Shaping a nanobody against ribosomal protein bS18

The target is bS18 from Alphaproteobacteria, a protein of the small ribosomal subunit.

Target sequence: MRKNNLNAKTRSCPLEGVGADLINYKNIKLLEQFVSERGKILPSRITGVHAKKQRALKKEIKRARALALLPYEYI

Starting nanobody (VHH): QVQLQESGGGLVQAGGSLRLSCAASGRSISDYFMGWYRQAPGKERELVATIFVGGTTDYADSVRGRFTIARDNAKNTVYLQMNSLNPEDTAVYYCNAIRLDRREVGRYDYWGQGTQVTVSS

The site spans a loop stretch from target R11 to L22, a helix carrying K29, L30, Q33 and F34, and the segment from S36 to T47. The starting binder reaches it with all three hypervariable loops, CDR1, CDR2 and CDR3, and some framework. Numbering is sequential along each chain, with no antibody scheme.

Every structure and effect here is computed, by comparing modelled interfaces, and none is measured. Each candidate is built from the best design so far, called the reference, and judged against it.

What happens with F33L in CDR1, plus F52S and V53T in CDR2?

Prediction: The combination is harmful. In the reference, binder F33 rests against target P14, Q33 and F34, while F52 covers target V18 and L30, and V53 meets target Q33. The candidate has no reliable placement. Removing two aromatic rings probably leaves this largely nonpolar surface poorly covered, though the changes cannot be judged separately.

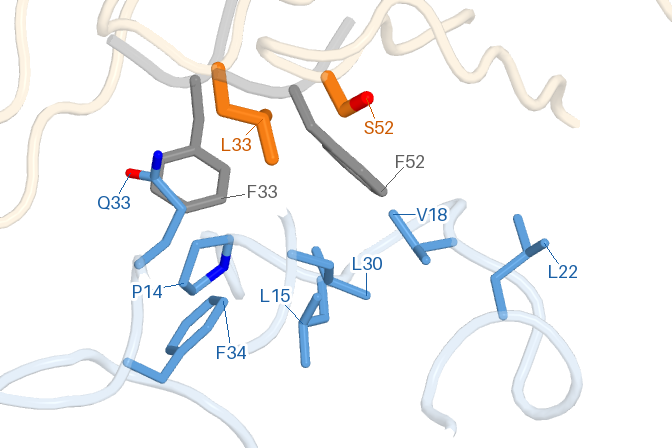
F33L and F52S near target P14, V18, L30, Q33 and F34, with old side chains gray, new ones orange and target residues blue. In every panel, a dashed line is a polar contact in that particular model; only those that persist from model to model count as bonds in the text.

How does F33L fare alongside G54K in CDR2 and D109S in CDR3?

Prediction: This set is very harmful, and no dependable complex emerges. Besides losing the ring at 33, it puts a lysine where binder G54 grazes target K29, and removes an acid near target R11. Both could make the charge balance less favorable, but neither is tested alone.

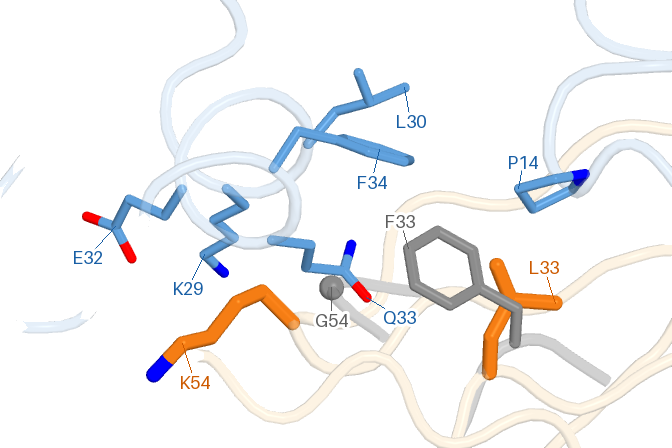
F33L and G54K beside target P14, K29, Q33 and F34.

What does R107P do in CDR3?

Prediction: By itself it is very harmful. Binder R107 lies along target R11, I46 and T47 and hydrogen bonds to the backbone of target S12 and T47, despite the like charge of R11. Proline cannot supply those bonds and also constrains the loop, which may explain why the pose becomes uncertain.

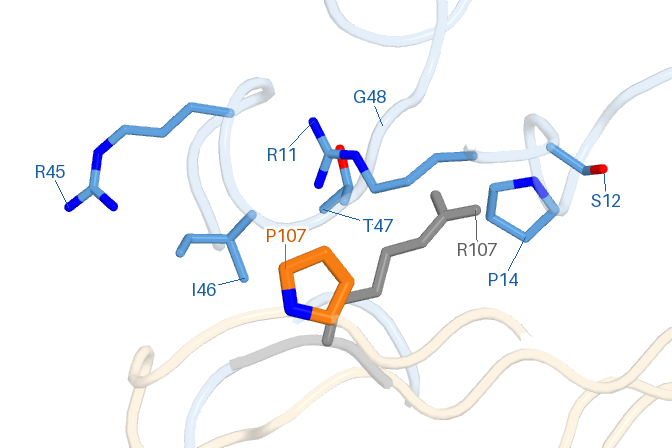
R107P among target R11, S12, I46 and T47.

What about V105L, also in CDR3?

Prediction: The change is helpful, and this candidate becomes the reference. Binder V105 touches target L42 and I46. The leucine keeps only L42, and binder R107 also loses I46. A longer nonpolar side chain may fit better against L42, but the contacts alone do not explain the gain.

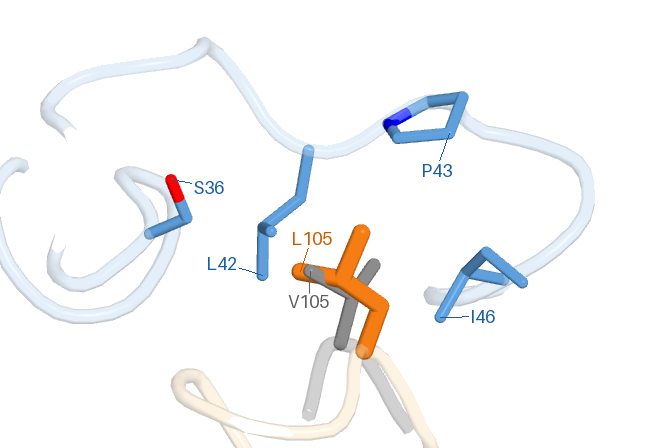
V105L next to target L42 and I46.

How does the design respond to Y110P, at the end of CDR3?

Prediction: The effect is very harmful. Binder Y110 makes no lasting contact with the target, yet with proline the nanobody cannot be placed with confidence. The cause is plausibly internal, since proline removes a backbone hydrogen bond donor and restricts the base of the loop.

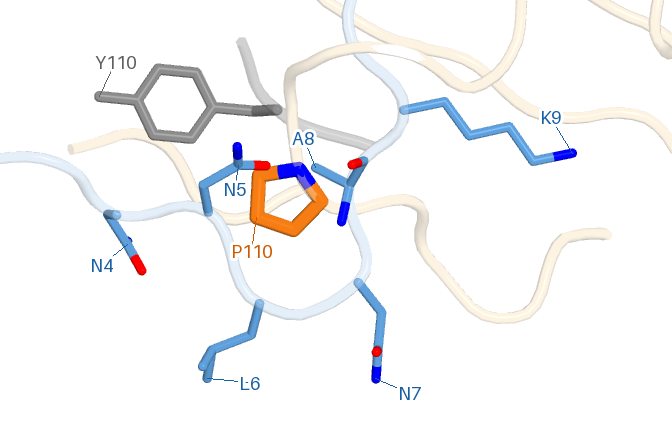
Y110P laid onto the earlier design's pose, near target N4 to K9.

What follows from L100T, L105D and G106Q together in CDR3?

Prediction: They are very harmful, leaving no trustworthy pose. Binder L100 sits against target F34 and T47, L105 against target L42, and G106 skims target I46. All three new side chains are polar, and one is charged. They probably suit this greasy patch poorly, though their shares of the loss are unknown.

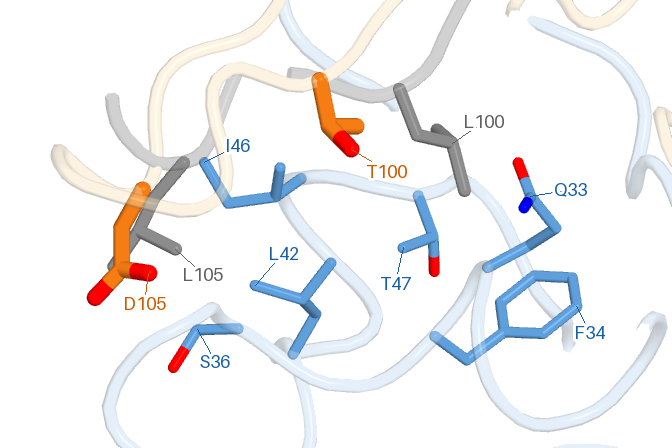
L100T and L105D facing target F34, L42, I46 and T47.

What is the effect of F52D and V53I in CDR2 with Y108P in CDR3?

Prediction: The result is very harmful. Binder F52 contacts target V18, V53 contacts target Q33, and Y108 has no stable partner on the target. The candidate finds no convincing position. An acid facing nonpolar V18 and a proline in CDR3 are both likelier culprits than the conservative isoleucine.

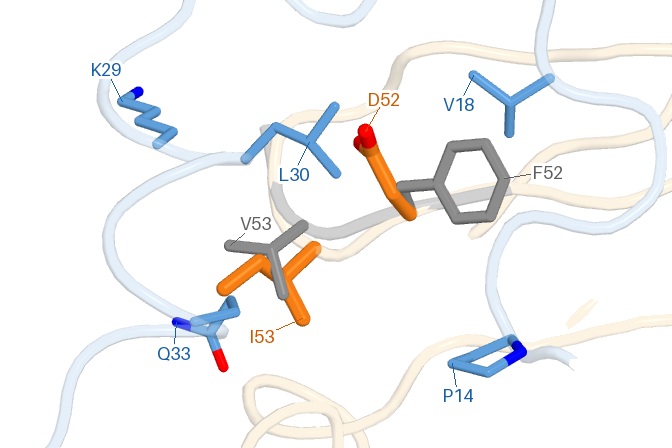
F52D and V53I laid onto the earlier design's pose, near target V18, L30 and Q33.

Where does D109A, in CDR3, leave the design?

Prediction: This substitution is harmful. Binder D109 only brushes target R11, and the alanine brushes target N4 in a shifted pose. Binder R107 moves away from R11 and gains a hydrogen bond to the backbone of target I46. The acid may help two arginines, one from each chain, to sit close together.

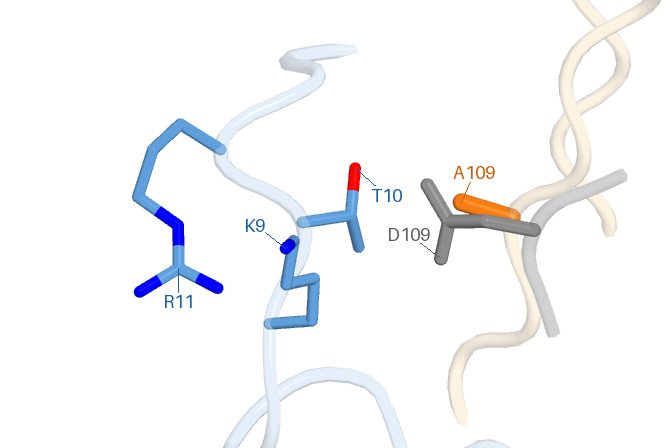
D109A near target K9, T10 and R11.

What does D58L do in CDR2?

Prediction: It comes out as harmful. Binder D58 touches target G17 and hydrogen bonds to the backbone of target G19. Leucine gives up both for a contact with target V18, and the pose moves. In this setting, the added nonpolar contact apparently does not repay what is lost.

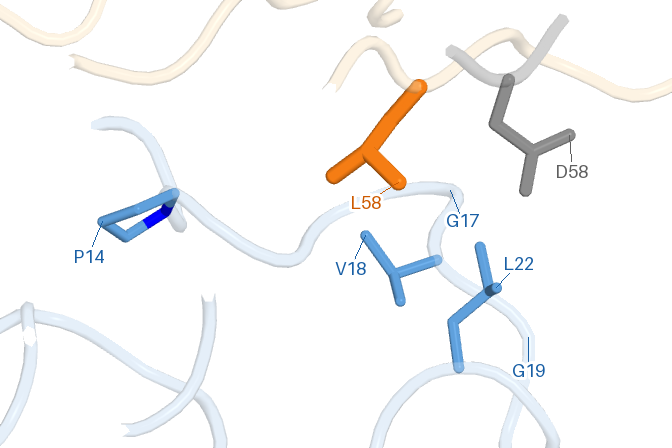
D58L beside target G17, V18, G19 and L22.

How do F33Y in CDR1 and L100K and R107P in CDR3 fare together?

Prediction: The trio is very harmful, with no credible pose. Binder F33 and L100 both contact target F34, so a hydroxyl and a charge arrive at a nonpolar spot. However, R107P already does comparable damage alone, so little can be concluded about the tyrosine or the lysine.

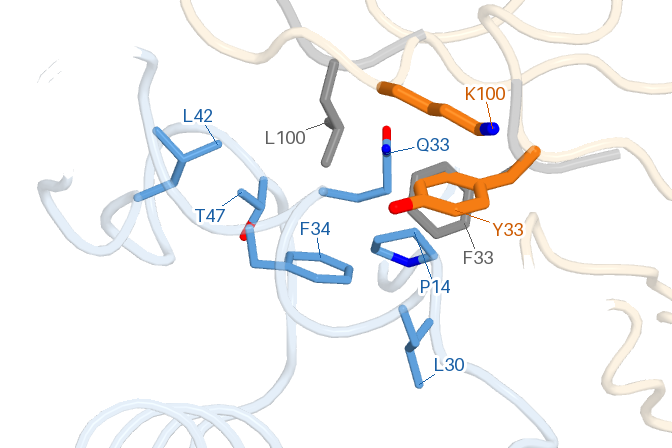
F33Y and L100K laid onto the earlier design's pose, near target P14, Q33, F34 and T47.

What happens with F33W, D58L and G106E, one in each loop?

Prediction: Together they are helpful, and all three pass into the new reference. Binder W33 keeps the contacts with target P14, Q33 and F34 and adds a hydrogen bond to Q33, which a phenylalanine side chain cannot make. L58 loses the bond to target G19 but now reaches target V18, L22 and L30. E106 has no lasting target contact.

The pose shifts, bringing binder L47, T50 and F52 to target P14, while binder V53, T56 and I98 each lose a contact. Tryptophan is an attractive explanation but is not isolated. Since D58L is harmful alone, it either depends on its company or is outweighed by it.

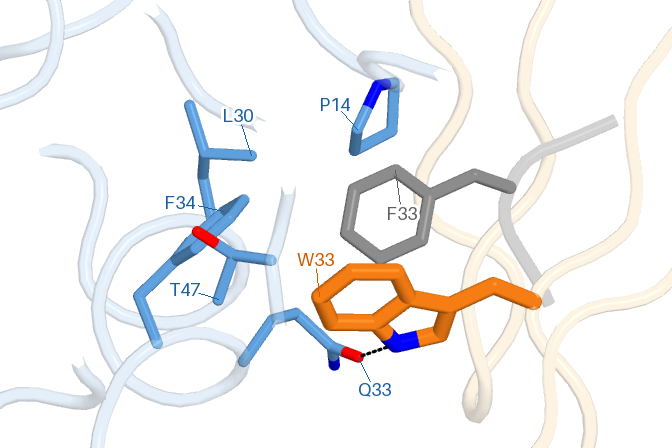
F33W against target P14, L30, Q33 and F34.

What comes of reversing a CDR3 charge with E104R?

Prediction: The reversal is harmless, with no clear gain, so the reference keeps E104. Neither side chain holds a contact with the target. The position probably faces solvent, where charge matters little.

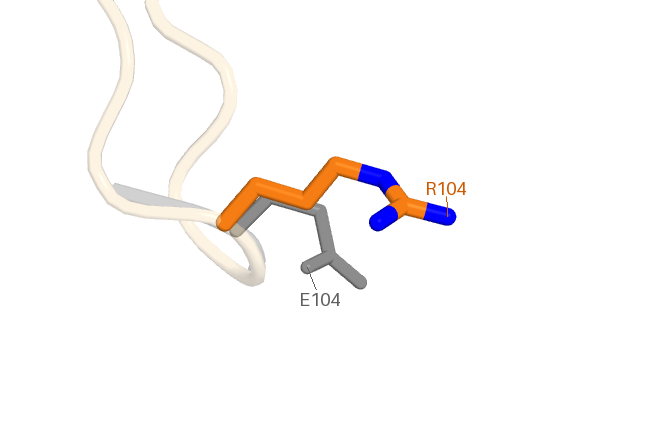
E104R, with no target residue close enough to be drawn.

How do T56I, L58F and Y59L act together in CDR2?

Prediction: The set is helpful and gives the new reference. Binder T56 scarcely reaches target K29, whereas isoleucine settles against K29 and L30. F58 keeps target V18 and L22 and trades L30 for G17. L59 loses the tyrosine's faint contacts with target G17 and V18.

As the pose adjusts, binder F52 gains target L15 and V53 regains target Q33, while binder L47 and T50 leave target P14. Fuller nonpolar coverage from positions 56 and 58 is a reasonable reading, though no single change can claim the credit.

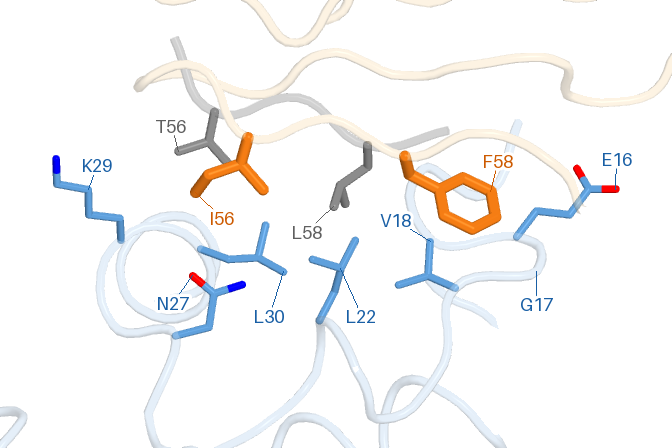
L58F and T56I along target G17, V18, L22, K29 and L30.

What does R107W do in CDR3?

Prediction: Tryptophan here is very harmful. In the reference, binder R107 lies against target R11, I46 and T47 and forms hydrogen bonds with R11, S12 and T47. The variant has no secure pose. With proline also failing, the site seems to need arginine's flexible reach and multiple donors, which bulk cannot replace.

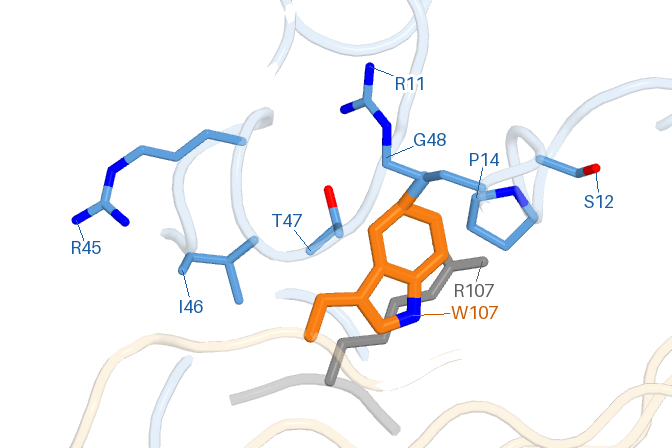
R107W among target R11, S12, I46 and T47.

What about F58L in CDR2 with R102E and E106M in CDR3?

Prediction: These changes are harmful. Leucine at 58 keeps target V18 and gains L30 but gives up G17 and L22. Binder R102 hydrogen bonds to the backbone of target Q33, whereas glutamate bonds to the backbone of target E37 and touches S36 and L42. Position 106 only skims target I46 either way.

In the shifted pose, binder W33 also loses its hydrogen bond to target Q33. A looser hold on that helix, or an acid placed near E37, could account for the decline.

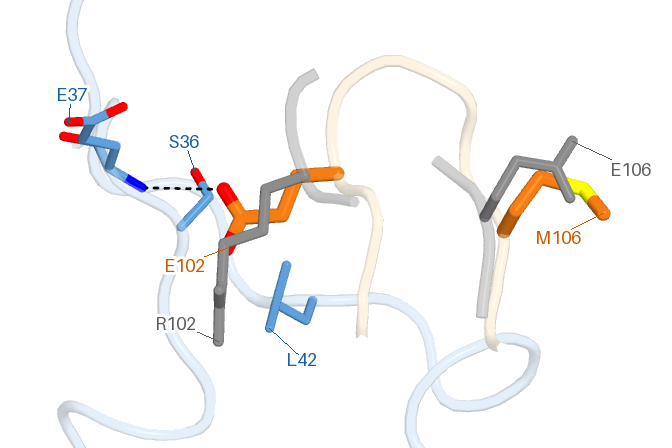
R102E and E106M near target S36, E37 and L42, with the old binder laid onto the new pose.

How does the design respond to F52Y in CDR2 with R102H and R107I in CDR3?

Prediction: The outcome is very harmful, and the placement becomes unreliable. Binder F52 sits among target P14, L15 and L30, where a hydroxyl may be unwelcome, and histidine has less reach than R102 toward target Q33. Isoleucine cannot make the side-chain hydrogen bonds of R107, and the other replacements there suggest that this could be enough.

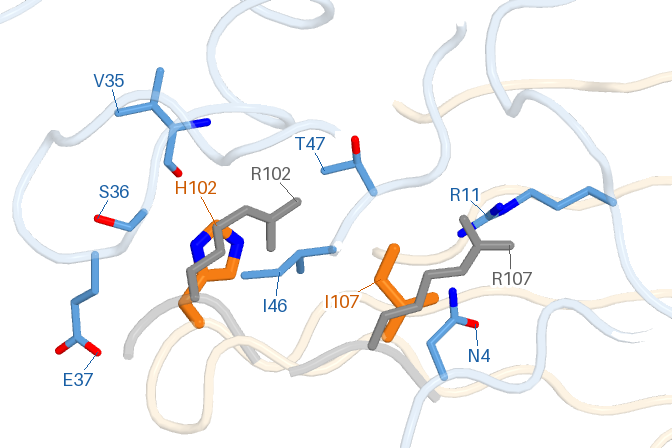
R107I and R102H near target R11, S36, E37, I46 and T47.

What is the effect of I56L in CDR2?

Prediction: Even this exchange of isomers is harmful. Leucine still touches target K29 and L30, but the pose moves. Binder V53 loses target Q33, F58 loses G17 and R107 loses its close fit against T47, despite new contacts with target P14. Isoleucine's branch near the backbone may position CDR2 better, so shape seems to count as well as hydrophobicity.

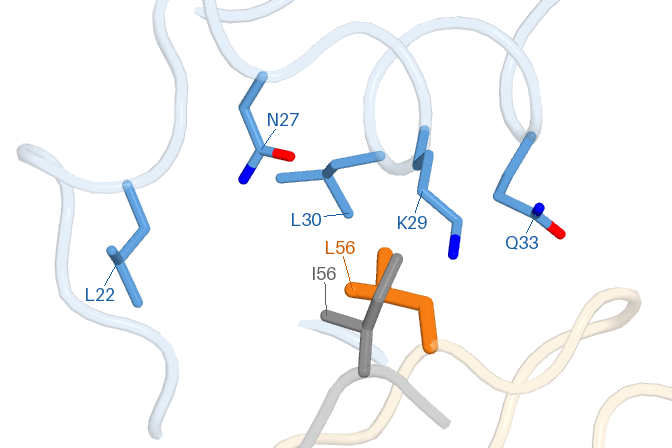
I56L beside target L22, K29 and L30.

The best design overall carries F33W, T56I, D58F, Y59L, V105L and G106E. It is predicted to be far better than the start, with moderate confidence in the modelled interface.

Final sequence: QVQLQESGGGLVQAGGSLRLSCAASGRSISDYWMGWYRQAPGKERELVATIFVGGITFLADSVRGRFTIARDNAKNTVYLQMNSLNPEDTAVYYCNAIRLDRRELERYDYWGQGTQVTVSS

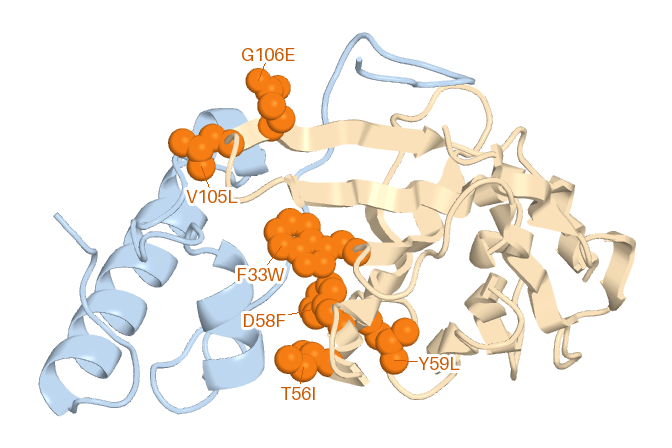
The final complex, with the target pale blue, the binder pale orange and side chains that differ from the start as orange spheres.

The predictions favor broad nonpolar coverage of the target's loop and helix. Binder position 33 suits an aromatic ring over target P14, Q33 and F34, with tryptophan also bonding to Q33. Phenylalanines at binder 52 and 58 cover target P14, L15, G17, V18, L22 and L30, although the ring at 58 is only tested in combination. Isoleucine is preferred to leucine at 56, against target K29 and L30, and leucine to valine at 105, by target L42 and I46.

They also favor keeping the polar anchors. Clearest is binder R107, hydrogen bonded to target R11, S12 and T47. In the best model, binder D109 forms a salt bridge with target R11, binder R103 forms another with target E37, and binder R102 bonds to the backbone of target Q33. Position 104 accepts either charge. The predictions argue against replacing R107, removing the acid at 109 or putting proline at 107 or 110, and, less directly, against small or polar side chains at binder 52, 100 and 105.